Engineer: The starting design is a 65-residue minibinder against a MAGE domain-containing protein from a Thermoprotei archaeon.

The target, possibly one domain of the full protein: MPRGARKDPRLRRALRLLLLRGRSRPGVKGSELRKILGSDYNKVLMELNGKLSKLGLRVKAVLKRGEEVELEDKEKLEDAWIGIVLSEELVEEDLRSVGWRIDDLAVLASTIVLALSLGGKVSRKNIVELLRTKIPEWRIDVALDRFIKAGYLFEGEKDLIELGWRTYMEVDVEKLIKMLSYRPSKNQSA

The starting binder: MSSYKEELYREFREIAESGGDEEKLRRFREKYGISEEVGALALIAYKSGMNRRLVEAMLYVFSRR

Folding the sequences together gives this model.
């Protein structure tokens, strides 16, 4: 139980936690960061965010359904999932440097929209059926496995694919749900 | 210097931004060989604010032979 030793090392530790746990788990929950970094962990995150901004990155905190939380809001932040995201639009060179080809991105985009149109879950079979004439099945499966490992997707029961924490961080899922479930209420005027 | 992929996305965006006229969308889909289902999914993805690279990739992959 360390006491009083929470200065500069905490910034480095916050960065490591967000980077390492983002690879194989849904983000890092604010309550977990508080436990590890102390009661002022949000100030550590704000400092980290300032340093990351020079690199086109930022700290993002979202509640379960995608509502973004300000780092100053300690009450909501405790229940938020926290990660590091790009603050600007991805360019093709960046995507290639992390191994995402255009076919992979098409698999991800199609999976996100199809899953939400089917109620939030989609089978690998349905994804393959949509894409198989354009992308070989083995390639689709490899892409799905990589996106699951990267946190964009989550594989649940019976081989059903769901959206992972990273998709909630990078896509406005709530807006997409509204678009998919919206029926015109009649006579929308200009 | 625009690539086929960039031109495809730009044409789609113009239709989506102009209100998504069903006739223009139909002609776009027929021009690029995109199914009605895929076109609807792409339009929803675009209007929800999905990352441009994701929407562009979806349109491109489904437009190629």
């Amino acid at each position: 139980m360390p006491r009083g030793a929470r200065k500069d090392p905490r910034l480095r530790r916050a960065l490591r936690l967000l980077l390492l746990r983002g690879r194989s788990r849904p983000g890092v929950k604010g309550s977990e960061l508080r436990k590890i970094l102390g009661s002022d962990y949000n100030k550590v995150l704000m400092e980290l965010n300032g340093k990351l901004s020079k690199l086109g990155l930022r700290v993002k905190a979202v509640l379960k359904r995608g509502e973004e939380v300000e780092l100053e809001d300690k009450e909501k932040l405790e229940d938020a999932w926290i990660g590091i995201v790009l603050s600007e639009e991805l360019v093709e060179e960046d995507l290639r440097s992390v191994g995402w080809r255009i076919d992979d991105l098409a698999v991800l985009a199609s999976t996100i929209v199809l899953a939400l149109s089917l109620g939030g879950k989609v089978s690998r079979k349905n994804i393959v059926e949509l894409l198989r004439t354009k992308i070989p099945e083995w390639r689709i499966d490899v892409a799905l496995d990589r996106f699951i490992k990267a946190g964009y997707l989550f594989e649940g029961e019976k081989d059903l694919i769901e959206l992972g924490w990273r998709t909630y961080m990078e896509v406005d899922v709530e807006k997409l749900i509204k678009m998919l479930s919206y029926r015109p209420s009649k006579n929308q005027s200009a | 210097m625009s690539s086929y992929k960039e031109e495809l996305y730009r044409e789609f965006r113009e239709i989506a931004e102009s209100g998504g006229d069903e006739e223009k969308l139909r002609r776009f889909r027929e021009k690029y060989g995109i199914s009605e289902e895929v076109g609807a999914l792409a339009l929803i993805a675009y209007k929800s604010g999905m990352n441009r690279r994701l929407v562009e990739a979806m349109l491109y992959v489904f437009s190629r032979r």

How does it sit?

Analyst: Every structure and outcome here is a computational prediction, not an assay result. The binder rests mainly on helices 3 and 4. From helix 3, Leu41 meets the target's Val113, while Ile44, Lys47 and Ser48 cover its Lys175, Leu176, Met179 and Leu180. Met50, in the following loop, and helix 4 lie along the largely nonpolar target stretch from Ile102 to Ile112. The binder's Val61, Phe62 and Arg64 reach the region around target Lys134.

Engineer: The first mutant changes the binder's valine 38 to alanine, serine 48 to valine, leucine 54 to valine and alanine 57 to methionine. What happens?

Analyst: The modelled interface deteriorates sharply, and no reliable pose emerges. In the parent, Ser48 sits against target Lys175 and Leu176, and Leu54 and Ala57 share target Leu105. Larger residues at 48 and 57 could crowd those spots, but no single change can be blamed.

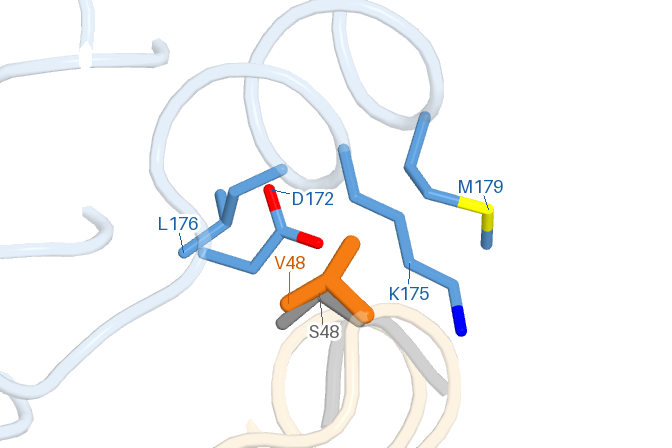
Serine 48 to valine, overlaid on the parent's pose near target Lys175, Leu176 and Met179, with the old side chain gray, the new one orange and target residues blue. Each close-up shows one of several predicted models, with close polar atoms joined by dashes; the description keeps to bonds found in a majority of the models.

Engineer: What about lysine 47 to serine, arginine 52 to phenylalanine, arginine 53 to histidine and arginine 65 to asparagine?

Analyst: The predicted effect is strongly negative. Lys47 lies against target Met179 and hydrogen-bonds through its backbone to Lys175, whereas serine only grazes them. His53 gains contacts with target Glu92 and Leu95, and positions 52 and 65 make no lasting contact either way. The mutant also sheds four positive charges, which may matter beside acidic target residues.

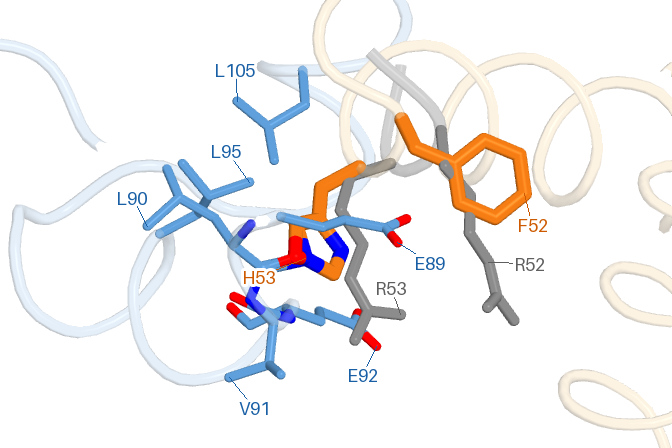
Arginine 53 to histidine and arginine 52 to phenylalanine, with target Glu92, Leu95 and Leu105.

Engineer: And glutamate 37 to phenylalanine, methionine 50 to arginine, leucine 54 to isoleucine and phenylalanine 62 to glutamine?

Analyst: That is computed to be highly unfavorable, leaving the binder's placement uncertain. Met50 normally covers target Ala109 and Ile112, and Phe62 covers Leu130 and Leu131. Polar replacements plausibly suit those greasy patches poorly, though the other changes could be just as responsible.

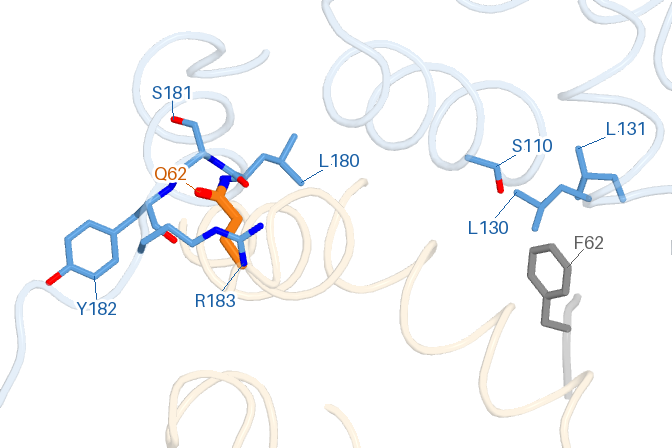
Phenylalanine 62 to glutamine, overlaid on the parent's pose near target Leu130 and Leu131.

Engineer: Suppose we take isoleucine 44 to phenylalanine, leucine 54 to glycine, valine 61 to tryptophan and phenylalanine 62 to tyrosine.

Analyst: This is expected to reduce affinity greatly, and no dependable pose is found. Glycine removes the side chain that meets target Leu105, Leu108 and Ala109, and it tends to weaken helices. Tryptophan may also be too big for Val61's place between target Ala106 and Ile135.

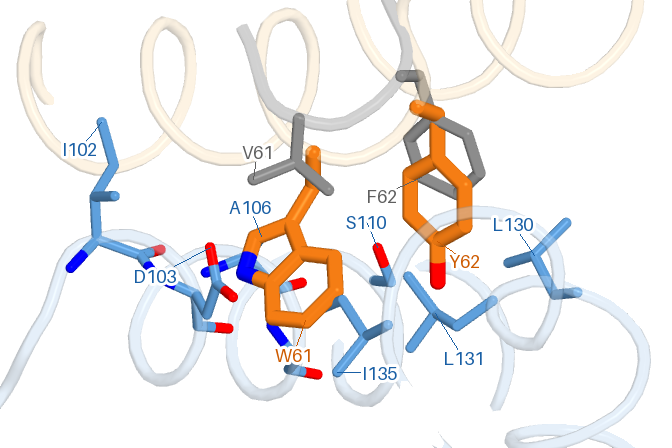
Valine 61 to tryptophan and phenylalanine 62 to tyrosine, overlaid on the parent's pose near target Ala106, Leu131 and Ile135.

Engineer: How about isoleucine 44 to arginine, serine 48 to aspartate, leucine 54 to methionine and arginine 64 to serine?

Analyst: The modelled interface deteriorates severely, with no trustworthy pose. Charges replace the residues facing target Leu176, Met179 and Leu180, and burying charge is usually costly. Serine also cannot form Arg64's salt bridge to target Asp103. Methionine's own effect cannot be separated out.

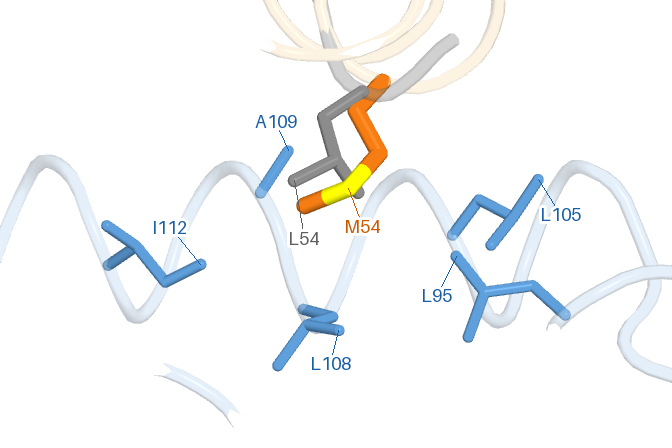
Leucine 54 to methionine, with target Leu105, Leu108 and Ala109.

Engineer: What does arginine 64 to leucine do alone?

Analyst: It is computed to be unfavorable. Arginine, in the binder's tail, pairs with target Asp103 and hydrogen-bonds to Lys134, while leucine holds no stable contact. The binder's Ser63 picks up a backbone bond to Lys134, but Met50 loses target Ala109. The missing polar contacts probably contribute.

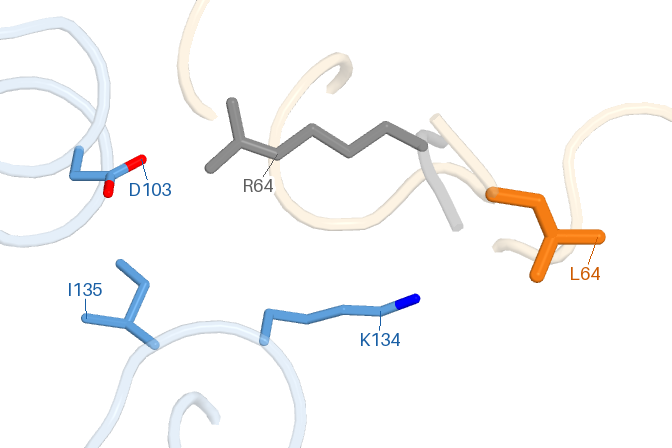
Arginine 64 to leucine, with target Asp103, Lys134 and Ile135.

Engineer: And leucine 54 to isoleucine by itself?

Analyst: The predicted effect is strongly negative, and the binder has no reliable placement. Isoleucine is as large and greasy as leucine but branches next to the backbone, which may fit poorly in helix 4 against target Leu105, Leu108 and Ala109. This change could by itself account for the earlier mutant that contained it.

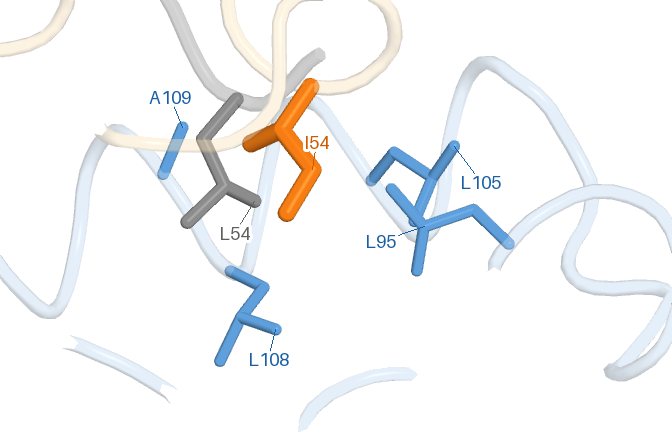
Leucine 54 to isoleucine, with target Leu105, Leu108 and Ala109.

Engineer: What about lysine 5 to phenylalanine?

Analyst: It is expected to reduce affinity steeply, with no convincing pose. Lys5, on helix 1, touches target Ile102, which ought to suit a nonpolar ring. The contacts do not explain this one.

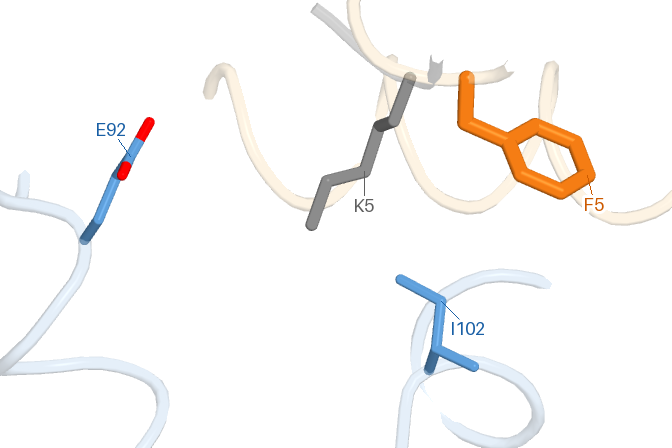
Lysine 5 to phenylalanine, with target Glu92 and Ile102.

Engineer: Methionine 50 to alanine?

Analyst: That is computed to be very unfavorable, and the pose becomes uncertain. Methionine reaches from the loop to target Ala109 and Ile112. Alanine is probably too short to cover them or to support the binder's turn.

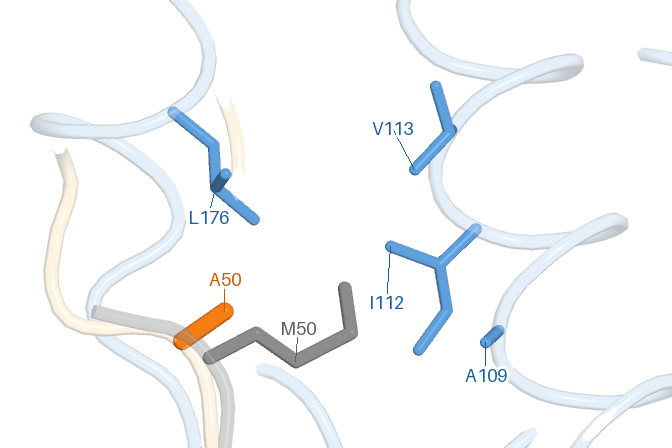
Methionine 50 to alanine, with target Ala109, Ile112, Val113 and Leu176.

Engineer: Now lysine 5 to aspartate, glutamate 37 to methionine, leucine 41 to valine and serine 48 to tryptophan.

Analyst: The modelled interface deteriorates drastically, leaving no dependable pose. Valine shortens the side chain facing target Val113, and tryptophan puts a large ring where serine fits against target Lys175 and Leu176. Either could hurt, as could the other changes.

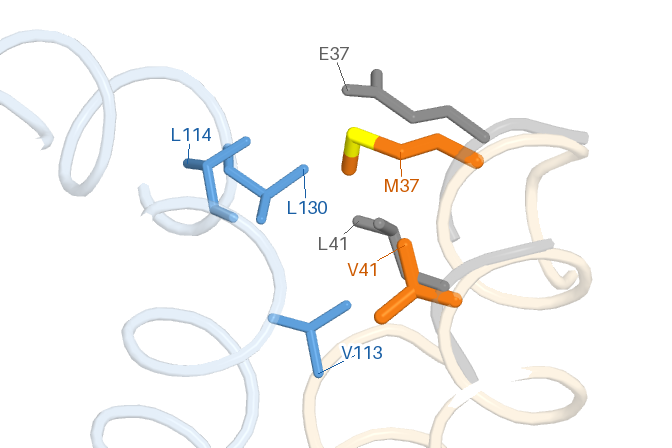
Glutamate 37 to methionine and leucine 41 to valine, overlaid on the parent's pose near target Val113, Leu114 and Leu130.

Engineer: What does leucine 41 to methionine give?

Analyst: It is expected to enhance affinity. Leucine meets only target Val113, while methionine keeps that contact and adds Ser110 and Leu130. Its longer, flexible chain seems to fill the space between two target helices. This mutant becomes the parent.

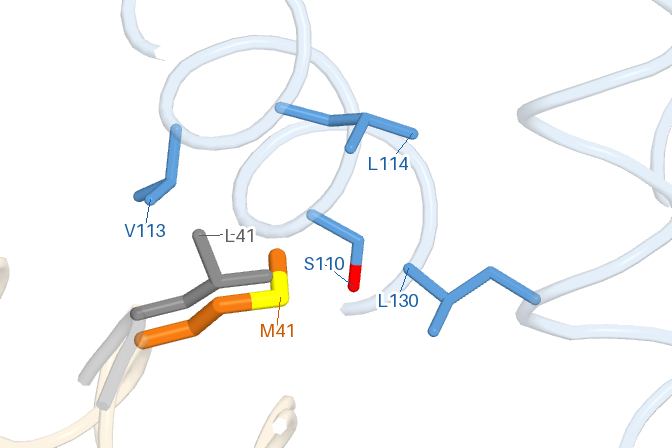
Leucine 41 to methionine, with target Ser110, Val113, Leu114 and Leu130.

Engineer: On that parent, what about arginine 64 to aspartate?

Analyst: The predicted effect is neutral, so the parent stays. Aspartate loses the salt bridge to target Asp103 and only brushes Lys134. However, the binder's Arg65 takes over the bridge, and Ser63 bonds to Lys134 through its backbone. That may be why aspartate is tolerated where leucine is not, although the parents differ too.

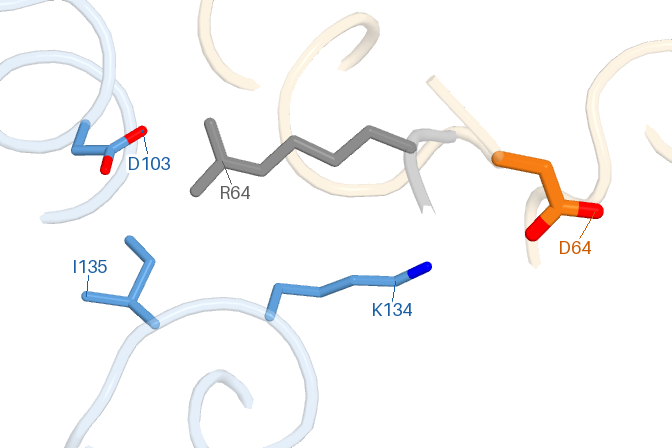
Arginine 64 to aspartate, with target Asp103, Lys134 and Ile135.

Engineer: Then valine 38 to isoleucine, isoleucine 44 to valine, leucine 54 to tyrosine and phenylalanine 62 to methionine?

Analyst: The modelled interface improves, and all four carry into the new parent. Ile38 rests on target Leu130, which valine only skims. Val44 keeps target Leu180 and trades Leu176 for Met179. Tyr54 covers the same target residues as leucine, and likewise has no branch next to the backbone. Met62 keeps target Leu131 and Lys134 but releases Leu130.

Elsewhere, Met41 gains target Leu114 and Val61 gains Ile102, while Lys5 leaves Ile102 and Arg64 loses its salt bridge. Better nonpolar packing appears to outweigh those losses, but the credit belongs to the set.

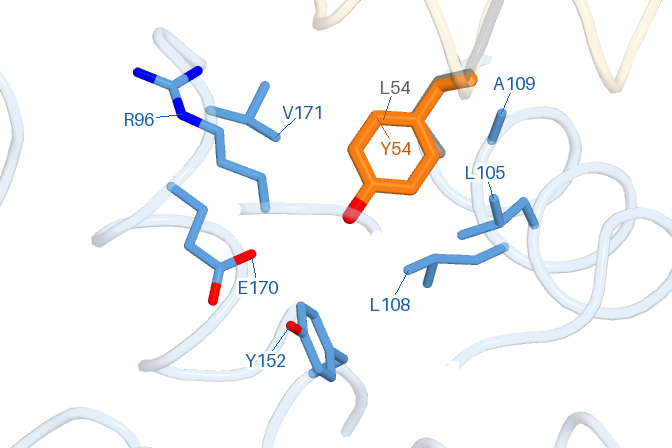
Leucine 54 to tyrosine, with target Leu105, Leu108, Ala109, Tyr152 and Glu170.

Engineer: From there, how do isoleucine 38 to aspartate, alanine 45 to serine, tyrosine 54 to arginine and arginine 65 to asparagine fare?

Analyst: They are computed to be highly unfavorable, with no reliable pose. Aspartate puts charge where Ile38 meets target Leu130, and arginine does so where Tyr54 meets Leu105 and Leu108. Those are likelier causes than positions 45 and 65, which hardly reach the target.

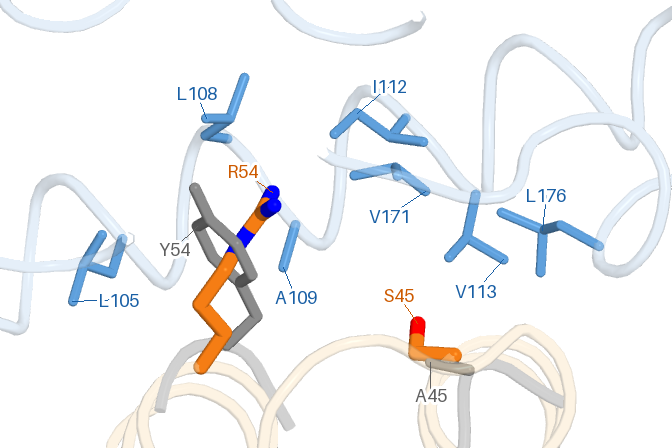
Tyrosine 54 to arginine and alanine 45 to serine, overlaid on the parent's pose near target Leu105, Leu108, Val113 and Leu176.

Engineer: And valine 44 to isoleucine, lysine 47 to arginine, methionine 62 to glycine and arginine 65 to methionine?

Analyst: The predicted effect is negative. Ile44 keeps target Leu180 but loses Met179, which Arg47 still touches. Gly62 makes a backbone bond to target Lys134 but has no side chain to cover Leu131, and Val61 leaves Ile102. Arg64 regains its bridge to target Asp103, apparently without offsetting the lost packing.

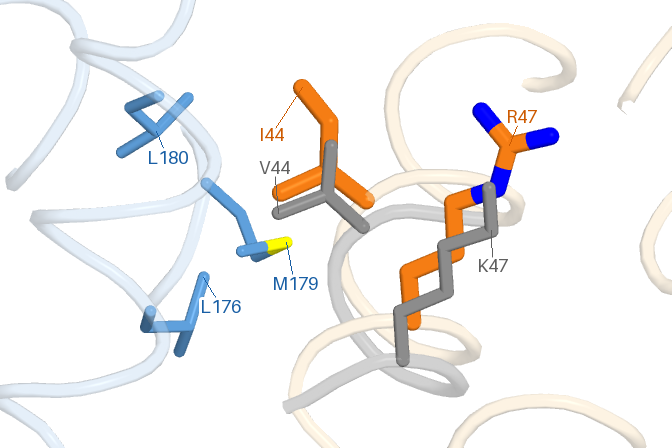
Valine 44 to isoleucine and lysine 47 to arginine, with target Leu176, Met179 and Leu180.

Engineer: What about glutamate 37 to phenylalanine alone?

Analyst: It is expected to reduce affinity substantially. The ring keeps glutamate's contact with target Leu130 and adds Leu114, but the whole binder shifts. New contacts form with target Ser117, Asn126 and Tyr182, while Val44, Ser48 and Tyr54 lose target Met179, Lys175 and Leu105, respectively. A local gain seems to pull the main interface out of place.

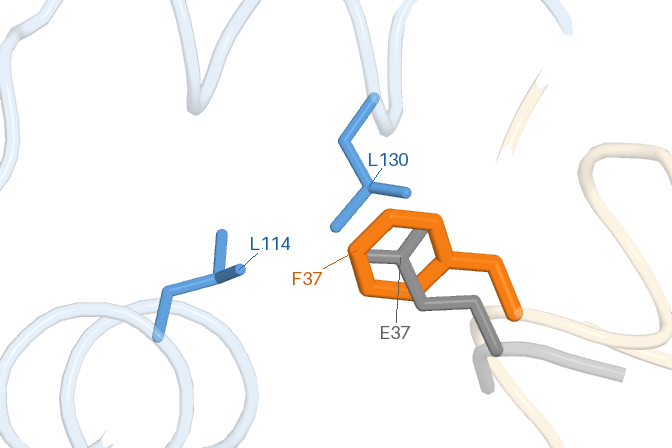
Glutamate 37 to phenylalanine, with target Leu114 and Leu130.

Engineer: And lysine 47 to tyrosine?

Analyst: The modelled interface is essentially unchanged, and the parent stays. Both residues lie against target Met179, suggesting that a ring can stand in for lysine's hydrocarbon stem and that this charge is dispensable.

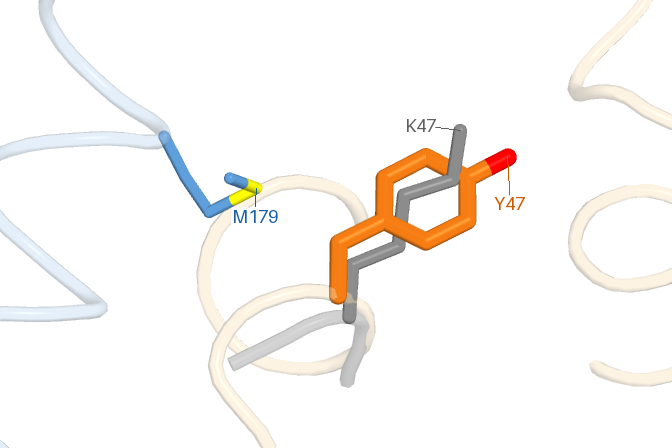
Lysine 47 to tyrosine, with target Met179.

Engineer: Which design comes out best?

Analyst: The one with Ile38, Met41, Val44, Tyr54 and Met62. It is computed to be far more favorable than the start, and its interface is predicted with confidence.

Its sequence: MSSYKEELYREFREIAESGGDEEKLRRFREKYGISEEIGAMALVAYKSGMNRRYVEAMLYVMSRR

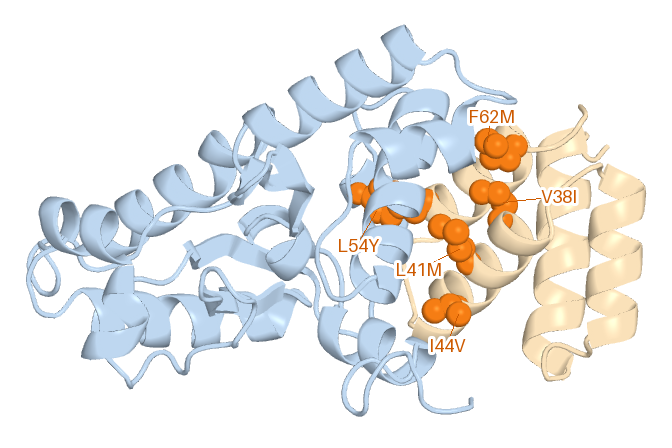
The final complex, with the target pale blue, the binder pale orange and side chains that differ from the start as orange spheres.

Engineer: So what does this target want from a binder?

Analyst: The predictions favor well-fitted nonpolar side chains on helices 3 and 4. Methionine at binder position 41, reaching target Ser110, Val113, Leu114 and Leu130, is the one gain shown alone. Ile38 against target Leu130, Val44 against Met179 and Leu180, Tyr54 against Leu105, Leu108 and Ala109, and Met62 against Leu131 are favored as a group.

The best design keeps small residues at 48 and 57, methionine at 50 and valine at 61. Position 47 accepts lysine or tyrosine, and the salt bridge from 64 appears optional. The predictions argue against isoleucine at 54, alanine at 50, leucine at 64 and phenylalanine at 5 or 37. Less certainly, since those changes come in groups, they disfavor charge or glycine where the binder covers the target's nonpolar patches.